Target sequence, an acylphosphatase from Actinomycetes: MADQSADRPAPSRGCTTGRLLRVSGRVQGVFFRASTQSEAEDLSLTGWVRNTDQGDVEVLIGGQGPAVDALIRWCHRGPEKARVDHVDERGATDEELASLPASGFEIRR

Starting sequence, an 81-residue minibinder: MKKLTKKQRKFLELGRKIMEKPGEYKVTEKDIELYKENAEVAKEEGIEVPDEIPEEEIDEVIGEIAMQLLKKAIKKGLIEQ

Modelled complex:
Amino acid sequence: MADQSADRPAPSRGCTTGRLLRVSGRVQGVFFRASTQSEAEDLSLTGWVRNTDQGDVEVLIGGQGPAVDALIRWCHRGPEKARVDHVDERGATDEELASLPASGFEIRR
Amino acid sequence: MKKLTKKQRKFLELGRKIMEKPGEYKVTEKDIELYKENAEVAKEEGIEVPDEIPEEEIDEVIGEIAMQLLKKAIKKGLIEQ
């Protein structure tokens, strides 16, 4: 069980930062989801993006802290046709972290 | 999906057109028929396909599904990227 320091392979497991964003404004119907996915893939992030019934975009982001921060900064701008009024940001819950895809960045509906 | 059919290739090309100029491509009835023909293939590939698409989102959703199908085709070696 020393490999149970399978608590883990060293730092890579312990370095994942998880954040949840709720992006409000005119953010649906403007290709926000596809644009977020593309940016996240360029940053090697995992997670997902979806439209909410309340008219917002919700983004769960997992990965290395600086890359997560970069995607958050991008979400404050959004794609050209979007008008981002507010980005509410918080740390991901344990359940949300468990929901991250093993790899890649998904569009969920 | 073992080999891309002509209709599948046309659908992937529709997705490319939509994504080249987001929000500017006008989806035609022929495009909607092409989407419907490919929706079952998308479902078979595990892609989430909505039952209905609001008019104002139709280009975005069709484009997203086409891109998702393209990525699956690339993983299967049917298209080089």
């Amino acid at each position: 069980m020393a490999d149970q320091s399978a608590d883990r392979p060293a730092p890579s497991r312990g370095c994942t930062t998880g954040r949840l964003l709720r992006v409000s404004g005119r953010v649906q119907g403007v290709f926000f989801r596809a644009s977020t996915q593309s940016e996240a893939e360029d940053l090697s992030l995992t997670g997902w993006v979806r439209n909410t019934d309340q008219g917002d975009v919700e983004v769960l982001i997992g990965g290395q802290g600086p890359a997560v921060d970069a995607l958050i900064r991008w979400c404050h701008r959004g794609p050209e046709k979007a008008r981002v009024d507010h980005v509410d940001e918080r740390g991901a819950t344990d359940e949300e972290l468990a929901s991250l895809p093993a790899s890649g960045f998904e569009i969920r509906r | 999906m073992k080999k891309l059919t002509k209709k599948q290739r046309k659908f992937l090309e529709l997705g490319r057109k939509i994504m080249e100029k987001p929000g500017e491509y006008k989806v035609t009835e022929k495009d909607i028929e092409l989407y419907k023909e490919n929706a079952e293939v998308a479902k078979e590939e595990g892609i989430e396909v909505p039952d209905e698409i609001p008019e104002e989102e139709i280009d975005e959703v069709i484009g997203e599904i086409a891109m998702q199908l393209l990525k699956k085709a690339i993983k299967k070696g049917l298209i080089e990227q």

The site on the target combined a loop bearing G29 and F31, the adjoining helix with R33, A34, Q37 and E41, and the C-terminal residues I107 and R109. The starting binder gathered I18, M19, P22 and D59 around target F31 and faced the target arginines with E48, E60, E64 and Q68. All structures and effects described here were computed from models of the binding interface, not measured. Each candidate was made by editing the parent sequence, meaning the best binder up to that point.

The first candidate combined M19Y in helix 1 with E60Q in helix 3. M19 had rested against target F31 and A34, while E60 had hydrogen-bonded to the backbone of target G29 and F31 and formed a salt bridge with R33. Predicted affinity was much lower, and the binder could not be placed reliably. Removing the charge beside R33 may have contributed, as may the bulkier tyrosine.

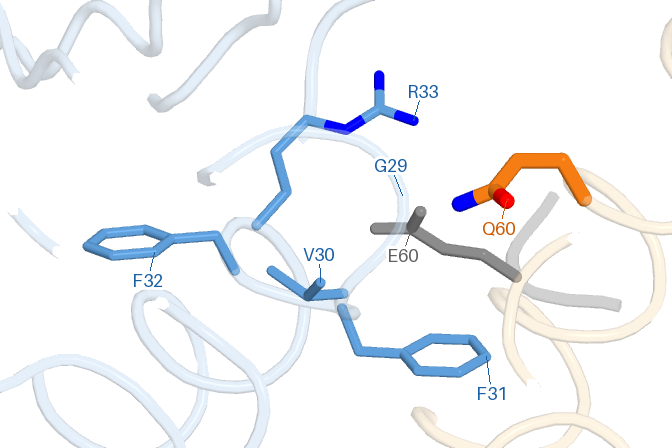
E60Q is shown with the old side chain in gray, the new one in orange and target residues G29 to R33 in blue. Each close-up shows one of several predicted models, with close polar atoms joined by dashes; some don't hold up in repeat predictions, and the text doesn't count them.

The loop edits E24G and E48N came next. E24 had no stable partner, whereas E48 had lain against target R109 and hydrogen-bonded with it. This pair also gave much lower predicted affinity. No dependable complex emerged, but the shorter, neutral asparagine plausibly suited the arginine less well, and glycine may have loosened its loop.

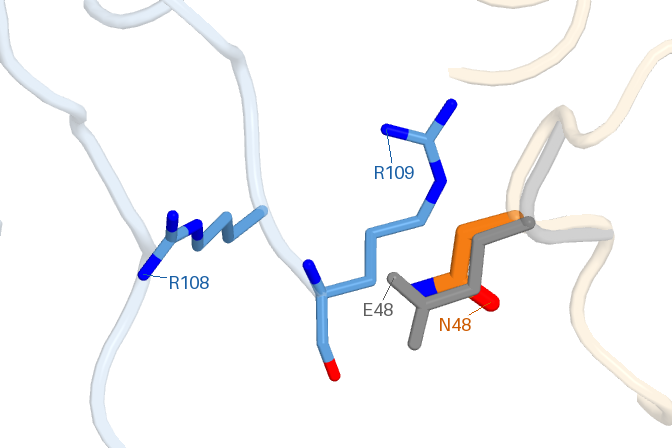
E48N is shown near target R108 and R109, with the variant overlaid on the parent's pose.

L14F, D59E and Q68E were made together. L14 in helix 1 had no lasting target contact; in helix 3, D59 had touched target F31 and Q68 had hydrogen-bonded to target R109. Predicted affinity was higher, and this became the parent sequence. E68 formed a salt bridge with R109, a plausible but unisolated source of the gain, while E59 only grazed F31 and F14 found no partner. The binder also shifted: P22 met target S35, M67 met target A34, M19 left F31, and E24 approached the like-charged target E80.

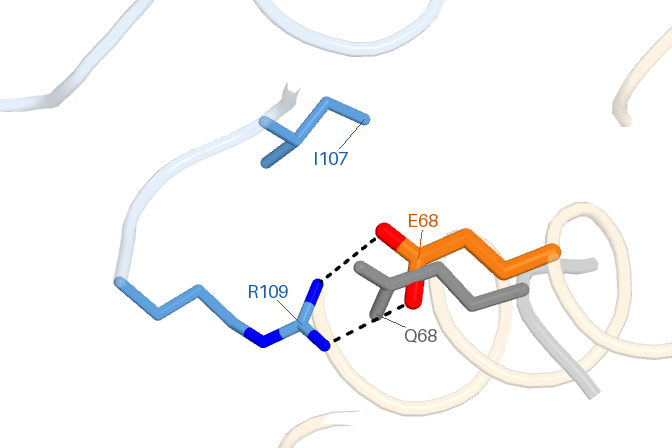
Q68E is shown with target I107 and R109.

The next candidate carried E48D, E64L and E68R. All three glutamates had engaged target R109, and E64 in helix 3 had also paired with target R33 and leaned on I107. Predicted affinity fell sharply, with no reliable binding arrangement. Replacing acids with a hydrophobic and a basic side chain probably spoiled the charge match to the target's arginines.

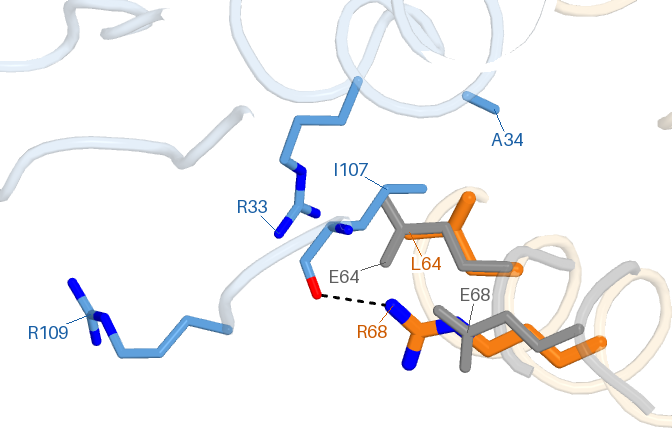
E64L and E68R are shown with target R33, A34, I107 and R109.

E48D was then paired with E64R, again altering the loop contact with target R109 and the salt bridges to R33 and R109. The result was a much lower predicted affinity. The binder's position was uncertain even with E68 retained, consistent with repulsion between the new arginine and those of the target, although the shorter D48 may have shared the blame.

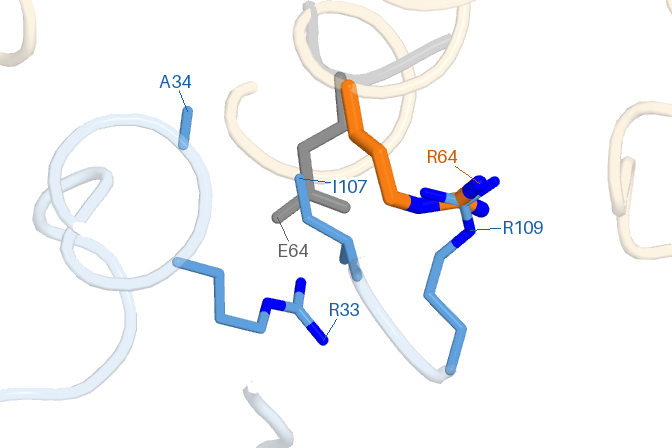
E64R, overlaid on the parent's pose, is shown with target R33, A34, I107 and R109.

E59S and E60Y changed neighbours in helix 3. E59 had only brushed target F31, but E60 had held the target loop's backbone and R33. Predicted affinity was far below that of the parent sequence. Y60 still lay against G29 and F31 but made neither the hydrogen bonds nor the salt bridge, suggesting that packing alone was insufficient. S59 had no stable contact and binder P22 left target S35; new contacts from E68 to target I107 and K71 to target S38 did not compensate.

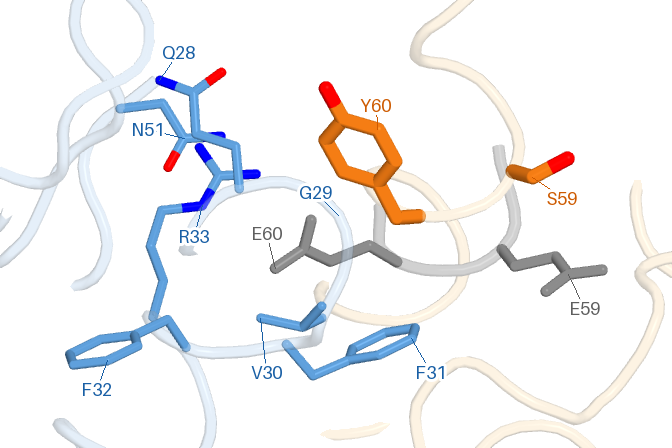
E60Y and E59S are shown with target Q28 to R33 and N51.

Another candidate joined E60K, at the glutamate bound to the target loop and R33, with M67I, at a helix 3 residue resting on target A34. Predicted affinity dropped steeply, and no trustworthy pose was obtained. Lysine cannot accept hydrogen bonds from backbone amides and would be expected to repel R33, though the effect of M67I was not separated.

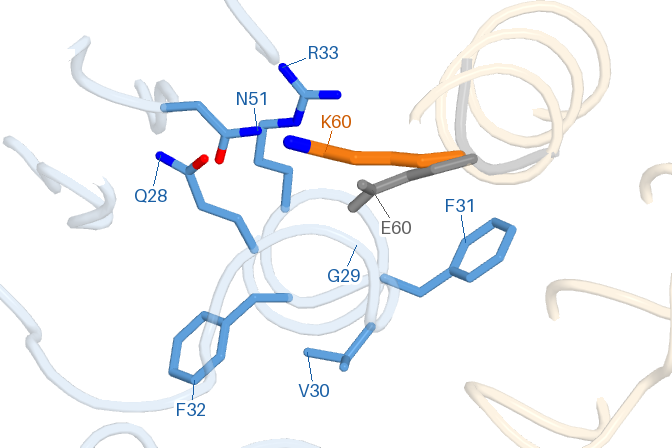
E60K, overlaid on the parent's pose, is shown with target Q28 to R33 and N51.

G23M and I65Y altered a loop glycine that had skimmed target V30, F31 and K81 and a helix 3 residue in marginal contact with target R109. They gave much lower predicted affinity and an unresolved binding mode. The light original contacts did not explain this, although larger side chains may have crowded the interface or disturbed the fold.

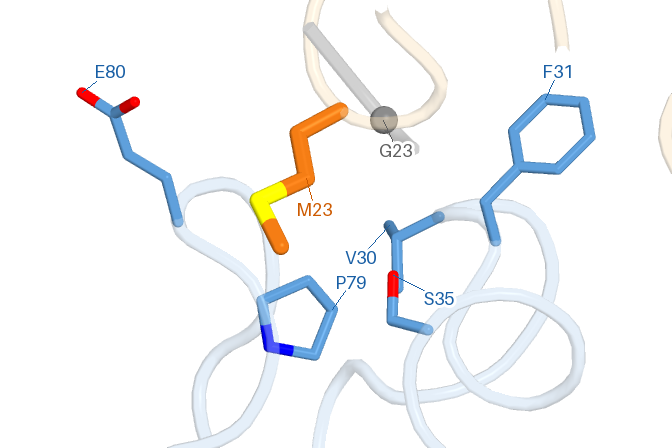
G23M is shown with target V30, F31, S35, P79 and E80.

In helix 3, E59D restored the starting residue at the fringe of target F31, and K76E changed a position without a stable target contact. Predicted affinity rose, and both edits entered the parent sequence. D59 remained peripheral and E76 unengaged, but binder E60 gained a hydrogen bond to the backbone of target F32. Better seating of E60 or a more negative overall charge could have accounted for the gain.

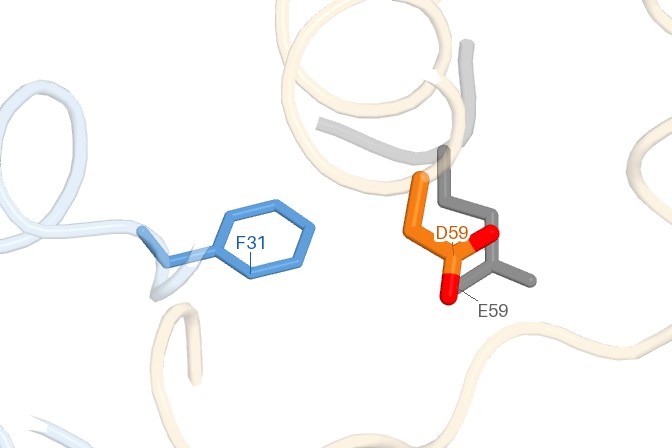
E59D is shown beside target F31.

I18Y and E56R followed. I18 in helix 1 had packed against target F31, and E56 in helix 3 had just reached target G29. Predicted affinity was much lower. Y18 still met F31, R56 had no steady partner, and binder P22 lost target A34 and S35. The larger ring may have displaced the neighbouring binder loop, outweighing an added hydrogen bond from E48 to target R109 and the withdrawal of E24 from target E80.

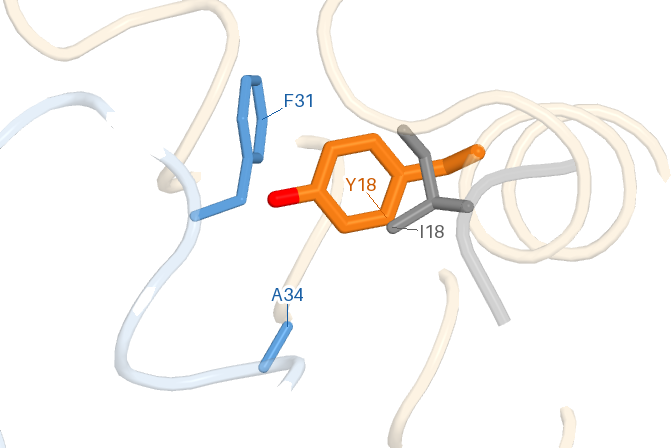
I18Y is shown with target F31 and A34.

Within that binder loop, P22R replaced the proline lying on target A34 and S35, and E24Y replaced the acid near target E80. A large fall in predicted affinity followed. Yet R22 formed salt bridges with target E39 and D42, touched S38 and made a backbone hydrogen bond to S35, while Y24 rested on E80. These contacts did not explain the loss; proline's rigidity may have mattered more.

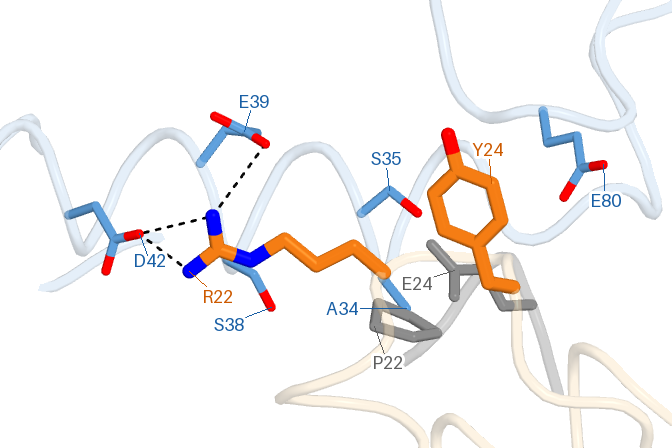
P22R and E24Y are shown with target A34, S35, S38, E39, D42 and E80.

E57T was combined with E60F in helix 3. E57 had no consistent partner, whereas E60 had bound the backbone of target G29, F31 and F32 as well as the charge of R33. Predicted affinity was far lower, and the model gave no secure placement. Phenylalanine could supply none of those polar interactions, making it the likelier cause.

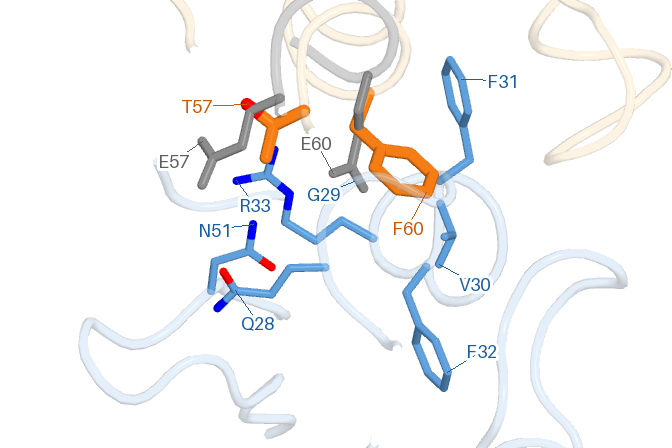
E60F and E57T, overlaid on the parent's pose, are shown with target Q28 to R33 and N51.

G23K, E57D and E60Y revisited those two positions along with the loop glycine, which had lightly touched target V30, F31, S35, P79 and K81. This candidate also had much lower predicted affinity. Its pose was unreliable, and loss of the E60 carboxylate again offered a reason, though the other edits could have contributed.

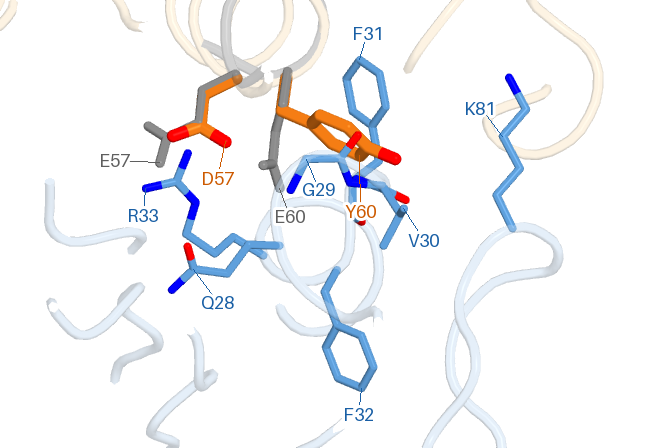
E60Y and E57D, overlaid on the parent's pose, are shown with target Q28 to R33 and K81.

The next edits were E48N, E57K and K71R. E48 had engaged target R109, E57 had been free, and K71 in helix 3 had bonded to target Q37 and E41. Predicted affinity decreased greatly. N48 hydrogen-bonded with R109 but no longer packed against it, R71 kept E41 but lost Q37, and K57 grazed target Q28. Removing acids near a basic surface probably added to these losses.

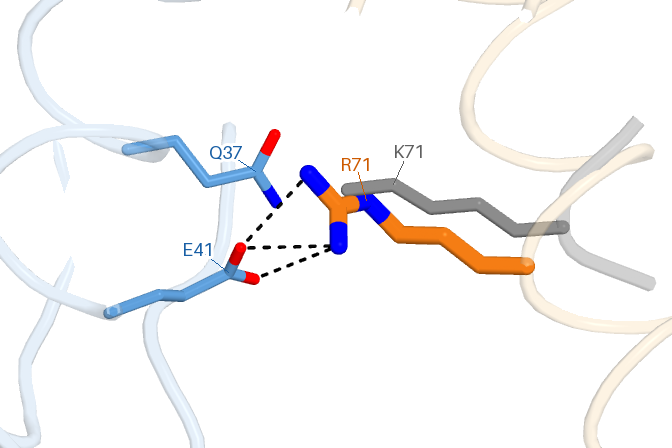
K71R is shown with target Q37 and E41.

G23K and E48P replaced the glycine near target F31 and K81 and the glutamate alongside target R109. Predicted affinity was again far lower. P48 retained the backbone hydrogen bond to R109 without the packing, K23 scarcely reached target E80, and binder E24 moved away from that acid. Either the lost glutamate or added bulk at position 23 could have been responsible.

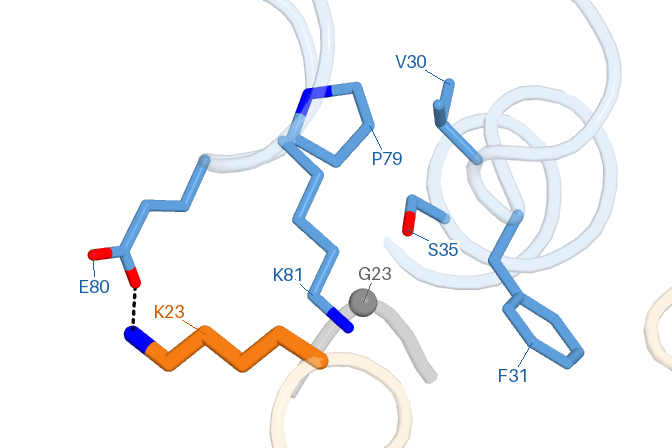
G23K is shown with target V30, F31, S35 and P79 to K81.

E24R and E56H replaced the acid close to target E80 and the one at the edge of target G29. With higher predicted affinity, this candidate became the parent sequence. R24 made only slight contact with E80, suggesting relief of repulsion, while H56 packed against target Q28 and hydrogen-bonded to it. Binder E57 now engaged target R33 and N51, and E60 reached the R33 backbone. Neither edit was tested alone.

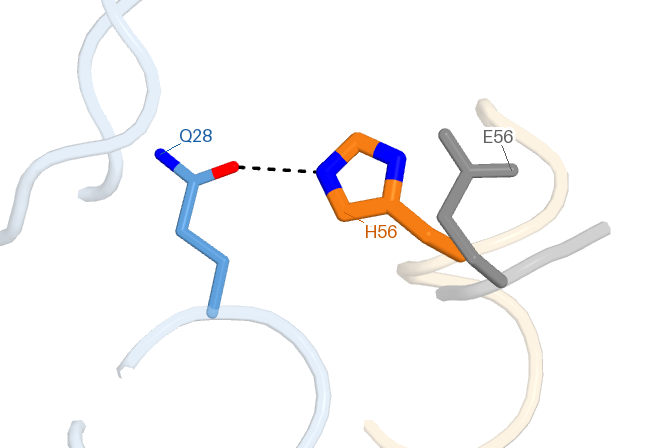
E56H is shown beside target Q28.

R24M, E57Q and I65R were then introduced. R24 and I65 had been marginal to target E80 and R109, respectively, while E57 had formed a salt bridge with target R33 and a hydrogen bond with N51. Predicted affinity fell substantially, leaving no well-defined complex. Neutralizing E57 and adding a positive charge near R109 may both have weakened the electrostatic match.

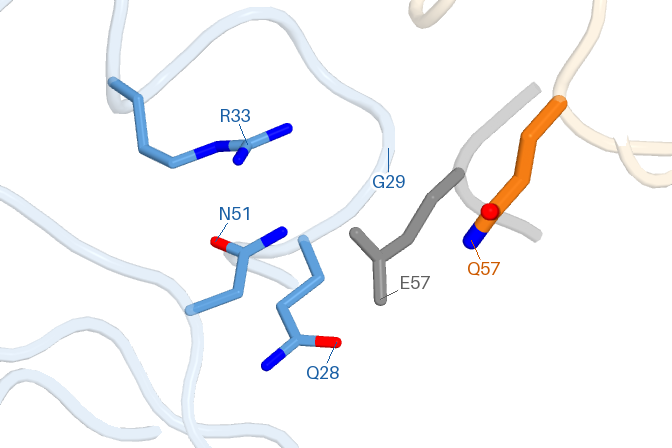
E57Q is shown with target Q28, G29, R33 and N51.

V27F and K71R changed a loop valine packed against target F31 and the lysine hydrogen-bonded to target Q37. The pair gave much lower predicted affinity. F27 made no stable contact, and R71 exchanged Q37 for a salt bridge with target E41. Binder P22 lost target A34 and S35 and E60 lost the R33 backbone, although E48 and M67 gained contacts. The larger ring may have fitted poorly and shifted the binder.

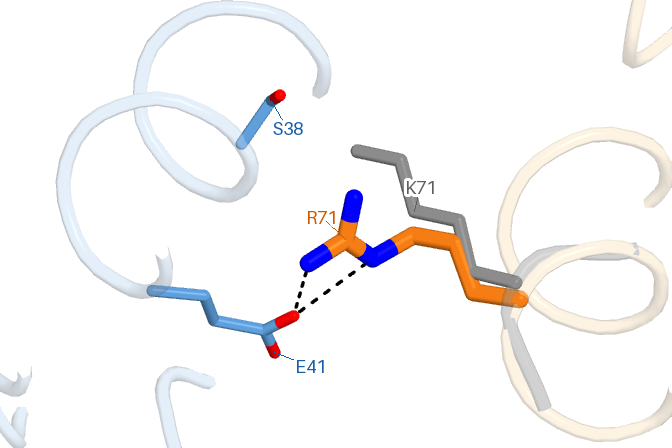
K71R is shown with target S38 and E41, with the parent binder overlaid on the new pose.

The best design was the candidate that introduced E24R and E56H. It also carried L14F, Q68E and K76E, with position 59 back at aspartate, and its predicted affinity was much higher than that of the starting binder.

Best sequence: MKKLTKKQRKFLEFGRKIMEKPGRYKVTEKDIELYKENAEVAKEEGIEVPDEIPEHEIDEVIGEIAMELLKKAIKEGLIEQ

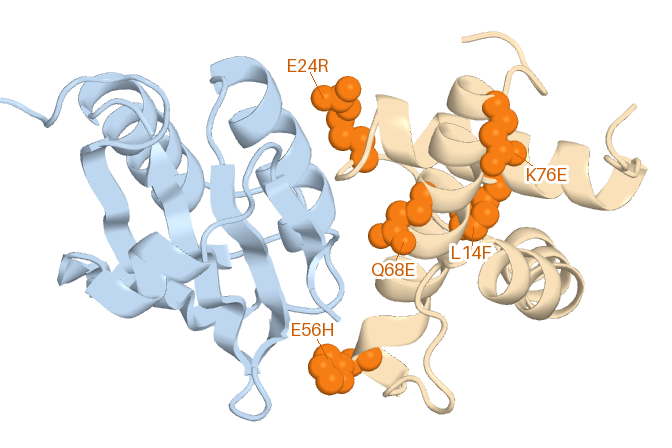
The whole final complex is shown with the target in pale blue, the binder in pale orange and side chains differing from the start as orange spheres.

Overall, the predictions favored an acidic binder face against target R33 and R109. At its centre, binder E60 bound both R33 and the backbone of the adjoining target loop. Glutamates at binder positions 57, 64 and 68 added salt bridges to the arginines, and E48 lay along R109. Around this core, the favored binder had I18 and V27 against target F31, P22 against target A34 and S35, glycine at 23, H56 at target Q28, K71 at target Q37, and no acid at position 24 facing target E80.

The predictions disfavored candidates that put neutral or basic residues in place of the core glutamates, or enlarged binder positions 18, 22, 23, 27, 65 or 71, even when new contacts appeared. Because edits always came in groups, these preferences remained inferences, best supported at E60 and E48, where every replacement accompanied much lower predicted affinity.